Substitutions in a nanobody against YlxQ

The target is the putative ribosomal protein YlxQ from Bacillota: MRPFDIPPLLGIARKAGKVIAGQEAVERAVLSKKVCLVIISEDASFNTKDKFISICKSRGINCIIYGTSDVLGKSIGKEARKIIGITDKNFSKEILRRLGATKTTEVGNIVES

The starting nanobody is: EVQLVESGGGLVQPGGSLTLSCAASGSISDFQAMAWYRQAPGKKRELVAGITSSGSTEYMDSVKGRFTISRDNAKNSVYLQMNSLRAEDTAVYYCAARPKYGPPGELSYWGQGTLVTVSS

Backbone model:
């Protein structure tokens, strides 16, 4: 059983310089493989969700739907954000561990199969 | 495990109406989103309409004003009311659902599809 609160962990990651925010910036980071985890808000459009799920899958990058854009923005000290990216493998792994969404497809490896 | 079962497809004349229904069964009790997609022969599957657990909706442009998506959270069901049907709406319609938690992409559940044919 893990105690968890994802928003504070996102704040720590942001403070460590390990967060990219915004749809265009995160998209570029996914395509260049500069991001380890993409977090999509629940209130992102279906087409936006489909787009990011697709490009993350093709690049082997973990992608989750979590929170609202307001929660994500507040967590990183910004206005509402529908898409954020985590650039650090260890923060990404810990976020996924707390959500219970760990996949076994690779090590250190919280990679969607 | 989750099964999505579509119903309500069929043959209808241009200008007619159909209601598609999709019921989710199995052990999953919460979906973050439910949606209808369609695929016409030789074309890519495309989102028709989606609805979130909070009730937010999204429609493709060509169906706005003609189609209405709704959901019954107690029944884990989603409905698509299709009015003013046109020949270009002819397609297999698929129900899809996304669980509330867990990784996306592998979370989406899909039905087997129900055929809608709009022809005179």
């Amino acid at each position: 059983m893990r105690p968890f609160d994802i928003p504070p962990l996102l704040g720590i990651a942001r403070k460590a310089g390990k967060v990219i925010a915004g749809q265009e910036a995160v998209e570029r980071a996914v395509l260049s493989k500069k991001v380890c985890l993409v977090i999509i808000s629940e209130d992102a459009s279906f087409n936006t969700k489909d787009k990011f799920i697709s490009i993350c899958k093709s690049r082997g990058i973990n992608c989750i739907i979590y929170g609202t854009s307001d929660v994500l923005g507040k967590s990183i000290g910004k206005e509402a954000r529908k898409i954020i990216g985590i650039t650090d493998k260890n923060f990404s792994k810990e976020i996924l561990r707390r959500l219970g969404a760990t996949k076994t497809t690779e090590v250190g490896n919280i990679v969607e199969s | 495990e989750v099964q999505l079962v579509e119903s309500g497809g069929g043959l209808v004349q241009p200008g007619g109406s159909l209601t598609l229904s999709c019921a989710a069964s199995g052990s999953i009790s919460d979906f973050q989103a439910m949606a209808w997609y369609r695929q016409a022969p030789g074309k890519k599957r495309e989102l028709v309409a989606g609805i979130t657990s909070s009730g937010s909706t999204e429609y493709m442009d060509s169906v706005k004003g003609r189609f209405t998506i709704s959901r019954d959270n107690a029944k884990n069901s989603v409905y698509l009311q299709m009015n003013s049907l046109r020949a270009e709406d002819t397609a297999v319609y698929y129900c899809a659902a996304r669980p509330k938690y867990g990784p996306p992409g592998e979370l989406s559940y899909w039905g087997q599809g129900t055929l809608v044919t709009v022809s005179s």

The site spans helical residues of the target, including F46, K49, D50 and I53, a strand from C63 to Y66, and loop residues such as the acidic E42 and D43. Further helical residues between L96 and E106 complete it. Numbering is sequential along each chain and follows no antibody scheme. All structures here are models, and the effect of each change on binding is calculated, not measured. Each variant is built on the best design so far, called the template.

The first substitution is R98F in CDR3, and predicted affinity rises. The starting nanobody cannot be placed reliably on the target, so there are no arginine contacts to compare. The new phenylalanine lies against target F46 and I53, which suggests that a nonpolar ring gives the loop a foothold on this hydrophobic patch. R98F is carried forward.

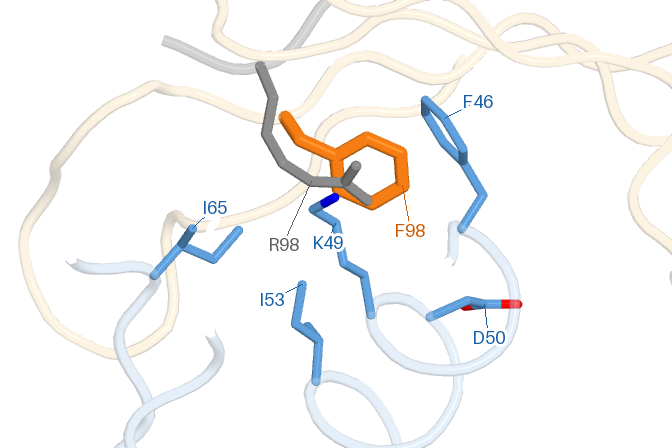
R98F, with the old side chain in gray, the new one in orange, and target F46, K49, D50, I53 and I65 in blue. Dashes in these pictures mark polar contacts in a single prediction; a bond that most other predictions lack is treated as absent in the text.

K100R, also in CDR3, is strongly favored by the calculation. The lysine only grazes target I65, whereas the arginine forms a salt bridge with target E42 and a main-chain hydrogen bond with the I65 backbone. The nanobody shifts, its Q32 gaining a hydrogen bond to target K49 and its W110 leaving target D50. Since the charge is unchanged, the reach and geometry of the guanidinium group probably make the difference. K100R joins the template.

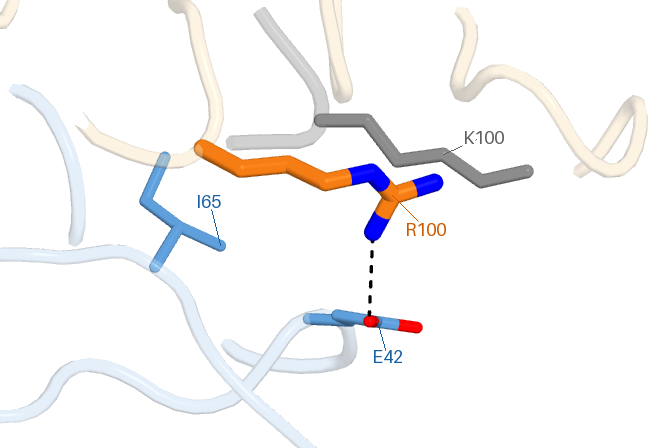
K100R beside target E42 and I65.

Combining Q32F in CDR1, S53N in CDR2 and P99L in CDR3 is predicted to be neutral. Binder Q32 hydrogen-bonds to target K49 and the E42 backbone; phenylalanine gives up those bonds but rests against E42, K49 and I65. Binder position 53 stays out of steady contact, and position 99 still just brushes target I65. New packing of binder R100 on target E42 and binder W110 on target D50 may offset the lost bonds. The template is unchanged.

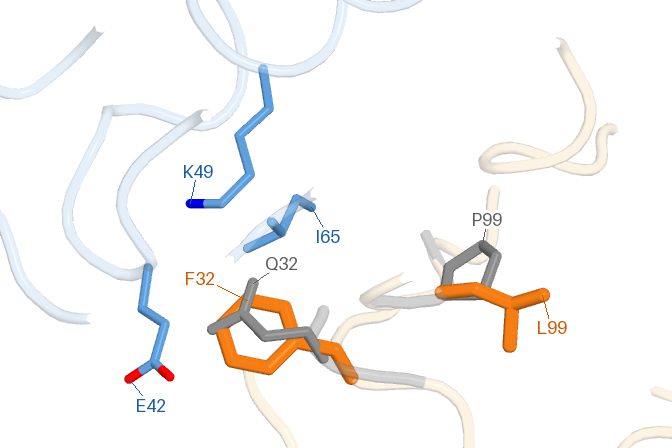
Q32F and P99L with target E42, K49 and I65.

With Q32F alone, predicted affinity falls sharply. The glutamine's hydrogen bonds again disappear, and the ring now sits against target E42 and D43, acidic neighbors that offer it little. The pose moves, bringing binder P104 onto target L96 but breaking the backbone bond between binder R100 and target I65. Those polar losses plausibly outweigh the added packing, and the variant is dropped.

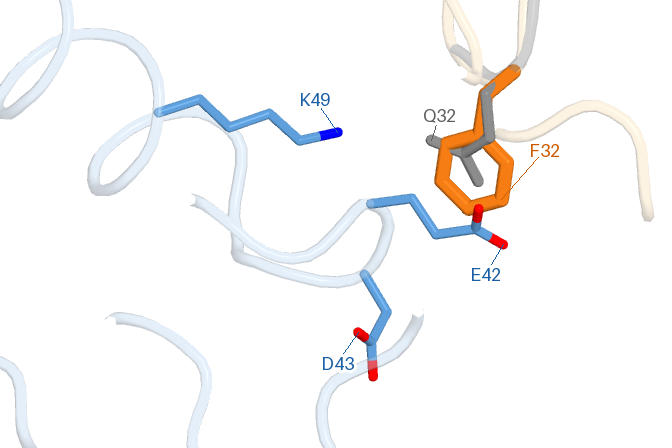
Q32F near target E42, D43 and K49, with the old binder laid onto the new pose.

Q32F together with A33G in CDR1 and S56R in CDR2 scores above the template. F32 now has no lasting contact, G33 only skims the target F46 that alanine packed against, and R56 just reaches target D43, where serine had no steady partner. The gain seems to come from a reseating of the nanobody: its L47 meets target N47, and its F98 extends over target K49 and D50. In exchange, binder E58 leaves target S45 and binder R100 loses its backbone bond to target I65. No single substitution can be credited, and all three enter the template.

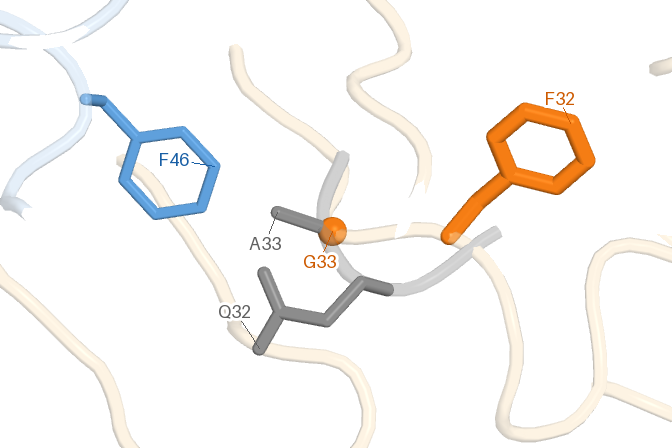
Q32F and A33G with target F46, the old binder superposed on the new pose.

The CDR3 combination R100E, P103V and L107Y is heavily disfavored by the calculation. Glutamate replaces the salt bridge to target E42 with a like charge. Valine makes only glancing contacts where proline leaned on target K103, and tyrosine keeps target I53 but gives up the leucine's hold on C63, I64 and I65. Binder Y101 picks up packing on target Y66 and L99, evidently too little to compensate. Any of the three could contribute, and none is kept.

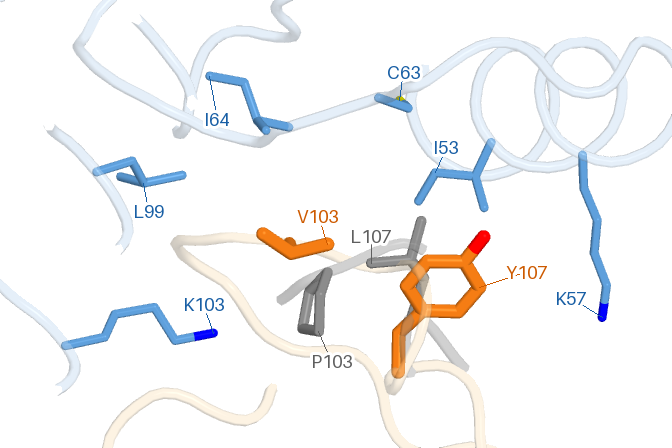
L107Y and P103V among target I53, K57, C63, I64, L99 and K103, with the old binder laid onto the new pose.

F98D is predicted to be severely deleterious. The template's phenylalanine covers target F46, K49, D50 and I53, while the aspartate variant has no dependable binding arrangement. A short carboxylate would both remove the nonpolar surface and put negative charge near target D50. F98 stays.

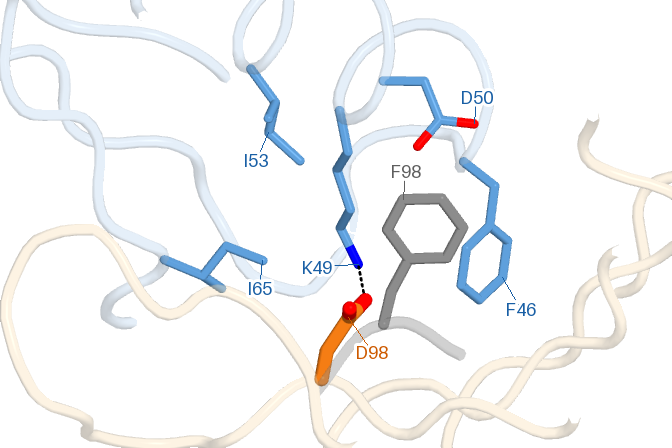
F98D with target F46, K49, D50, I53 and I65.

A variant carrying G33M, R100K and P104F scores far below the template. Its placement is too uncertain to read new contacts from. In the template, G33 is close to target F46, R100 pairs with target E42, and P104 fits against target N62, I64 and L96. Added bulk and the return to lysine are both plausible causes, but cannot be separated here.

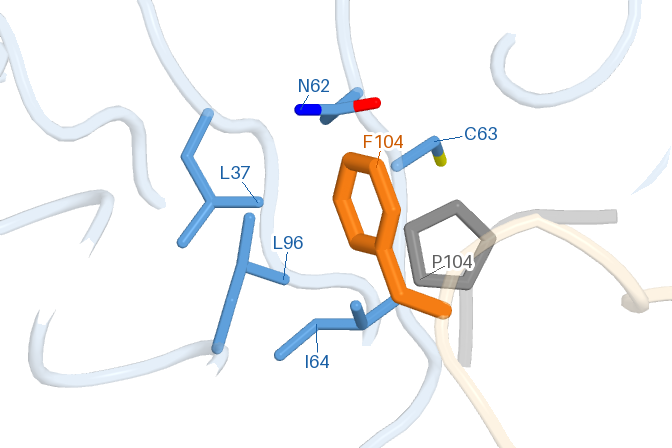
P104F laid onto the earlier design's pose, with target L37, N62, C63, I64 and L96.

At the start of CDR2, G50L makes predicted affinity fall steeply. The glycine is in marginal contact with target F46, and with leucine there the model no longer settles on a trustworthy complex. The likely reading is that the absence of a side chain leaves room for the target's ring. Glycine is retained.

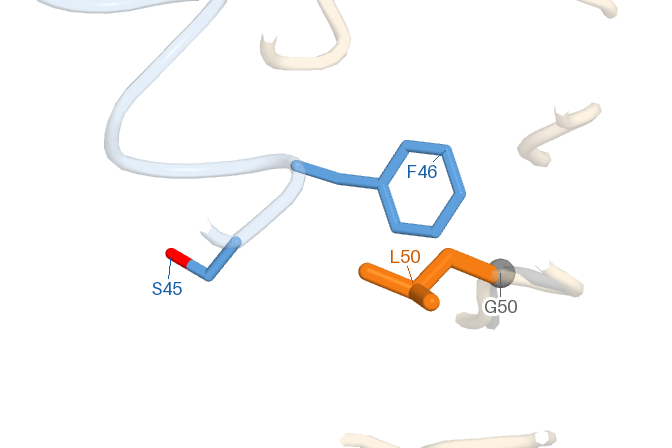
G50L laid onto the earlier design's pose, next to target S45 and F46.

With R100V, the modelled interface deteriorates markedly. Valine lies at the edge of contact with target E42 and I65 and cannot replace the salt bridge, and neighboring binder Y101 loses its hydrogen bond to target E106. Taken with the lysine comparison, this argues that the position needs both positive charge and the shape of arginine.

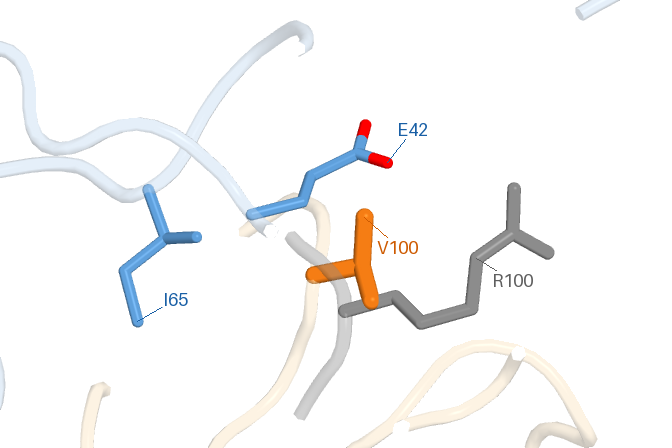
R100V facing target E42 and I65.

M34F in CDR1 is disfavored by the calculation, though less severely. Both methionine and phenylalanine scarcely contact target F46, but binder F98 loses its packing against target D50. This position usually points into the nanobody core, so a rigid ring may act indirectly by nudging the loops. The template keeps methionine.

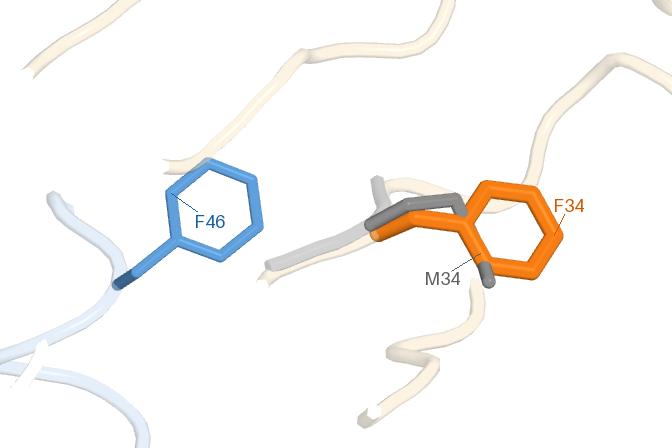
M34F and target F46.

L107Y on its own scores well below the template. Leucine fits between target I53 and the strand residues C63, I64 and I65; tyrosine keeps I53 and C63 but trades the others for K57. The nanobody shifts and gains some packing, including its F32 on target I65. However, its framework Y37 loses hold of the target F46 backbone and D50, and its R45 loses a salt bridge to D50. The larger ring apparently cannot fit without unseating the framework.

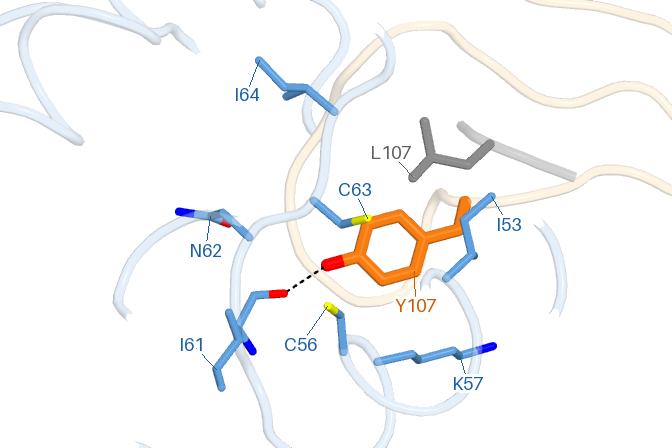
L107Y with nearby target residues including I53, K57, C63 and I64.

P104G brings a large fall in predicted affinity. Proline nestles against target N62, I64 and L96, whereas glycine holds no persistent contact. As the pose moves, binder F32 reaches target E42 and K49, but binder F98 slips off K49 and D50, and binder Y101 loses its bond to target E106. Proline probably supplies both a nonpolar surface and stiffness in the loop, and it is kept.

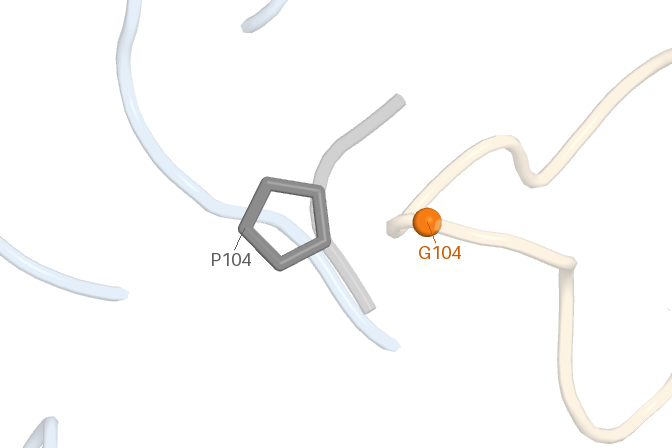
P104G, with the old binder laid onto the new pose and no target residue near enough to draw.

G50I is strongly disfavored by the calculation. Where glycine sat beside target F46, isoleucine lies against target I65, because the nanobody adopts a different pose altogether. As with leucine, a bulky side chain seems incompatible with the template's fit around F46, and the new hydrophobic contact does not make up for it.

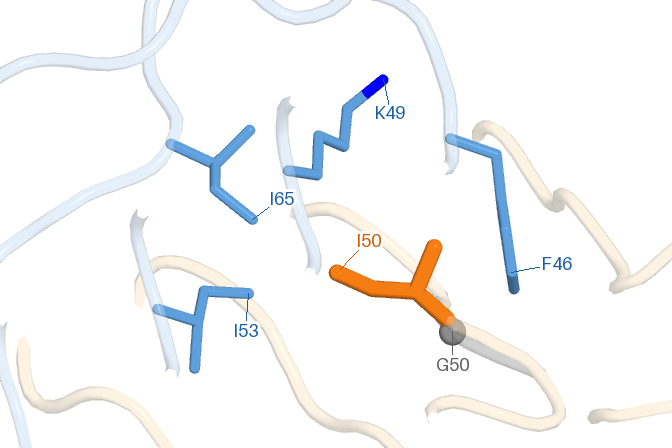
G50I with target F46, K49, I53 and I65, the old binder superposed on the new pose.

M34V leaves predicted affinity essentially unchanged. Valine, like methionine, only brushes target F46, and no other contacts are gained or lost. The position appears to tolerate a smaller aliphatic residue more readily than an aromatic one. With nothing gained, the template stands.

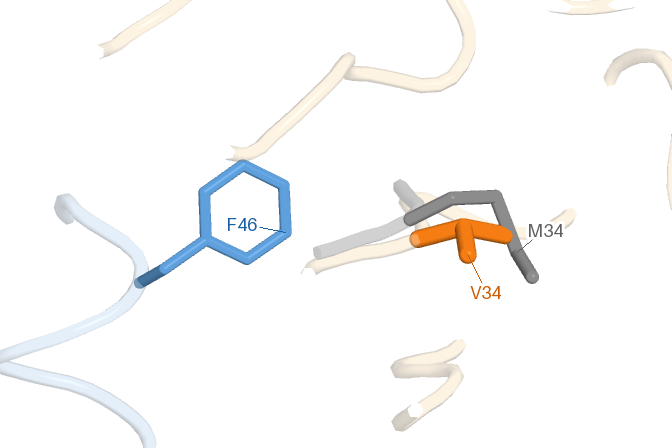
M34V beside target F46.

S108T in CDR3 is predicted to be highly deleterious. Serine and threonine both make only a faint contact with target I53, so the local contacts do not explain the result. The pose does shift: binder E58 gains target S45, but binder Y37 loses its bond to the target F46 backbone, and binder R45 and F98 both lose target D50. Perhaps the branched side chain alters how the base of CDR3 sits.

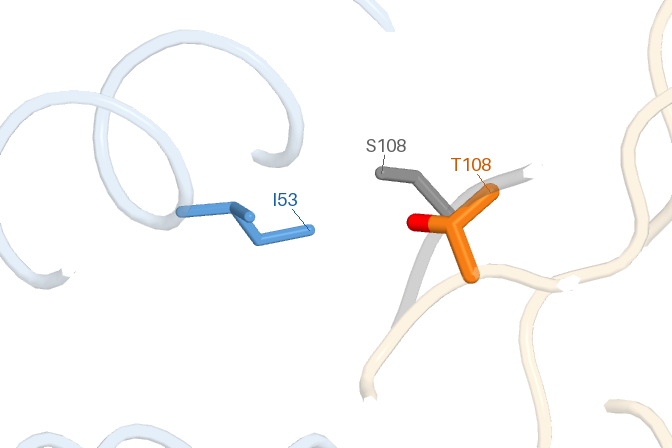
S108T next to target I53.

With G50Y and I51V in CDR2 plus L107R in CDR3, the modelled interface deteriorates greatly. The nanobody docks differently, with Y50 lying on target F46 and hydrogen-bonding to K49, while V51 loses the isoleucine's slight contact with F46. R107 keeps target I53 and bonds to the C63 backbone, but lacks the leucine's packing along the strand. The new bonds seem a poor trade for the template's arrangement, although the cost cannot be assigned to one substitution.

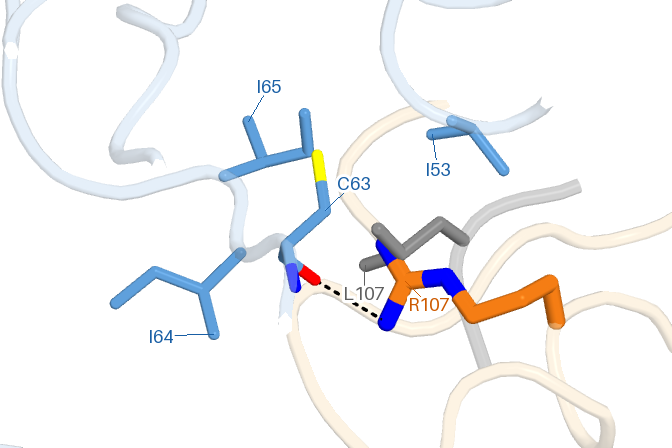
L107R with target I53, C63, I64 and I65.

The combination of S53N, F98R and P104A scores far below the template. Binder position 53 still has no stable partner. R98 keeps target F46 and forms a salt bridge with D50, but gives up the ring's packing on K49 and I53. A104 leaves target N62 and L96 for I53 and C63, keeping I64 and adding a backbone bond to C63. Meanwhile binder R45 loses its salt bridge to target D50, binder Y37 switches its hydrogen bond from target F46 to D50, and binder T52 leaves F46. The new polar contacts thus appear largely to displace existing ones, and the variant is not kept.

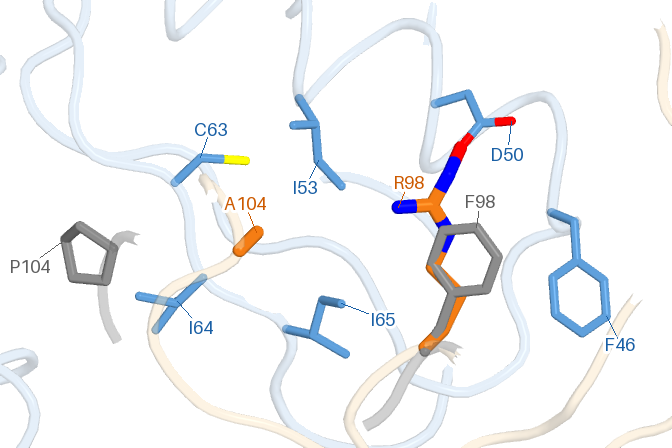
P104A and F98R with target F46, D50, I53, C63, I64 and I65, the old binder laid onto the new pose.

The best design overall carries Q32F, A33G, S56R, R98F and K100R. Its interface is modelled with confidence, and it is predicted to bind far better than the start.

Its sequence is: EVQLVESGGGLVQPGGSLTLSCAASGSISDFFGMAWYRQAPGKKRELVAGITSSGRTEYMDSVKGRFTISRDNAKNSVYLQMNSLRAEDTAVYYCAAFPRYGPPGELSYWGQGTLVTVSS

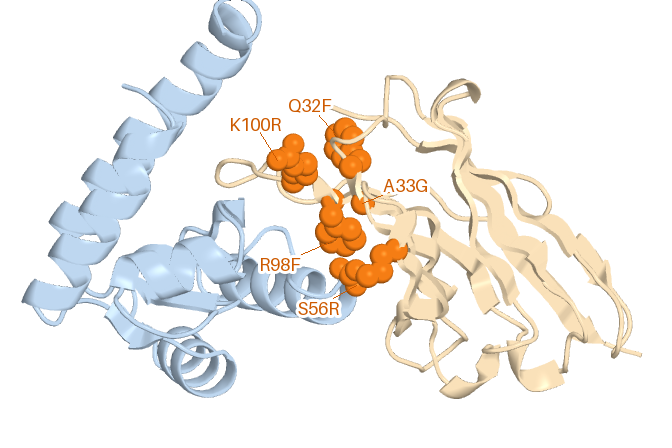
The final complex, with the target in pale blue, the binder in pale orange and side chains that differ from the start as orange spheres.

The predictions favor a binder that surrounds target F46 and lays CDR3 along the neighboring strand. Around F46, that means an aromatic ring at binder position 98, packing from binder A35, L47, T52 and E58, and glycine at 50, apparently to leave room. Along the strand, they favor compact nonpolar residues, leucine at 107 and proline at 104, with binder G102 bonding to the backbone of target I65.

Among the polar contacts, arginine at binder position 100, opposite target E42, has the most direct support. The model also pairs binder R45 with target D50, binder Y37 and E58 with the target F46 backbone, binder Y101 with target E106, and binder E106 with target K103, although those binder positions were never varied.

The calculations disfavor charge at binder position 98, bulk at 50, aromatic rings at 34 or 107, glycine at 104, and even the conservative choices of lysine at 100 or threonine at 108. The effect of phenylalanine at 32 depends on the substitutions that accompany it. Variants that gain contacts while pulling the framework Y37 and R45 from their target partners are consistently predicted to bind less well.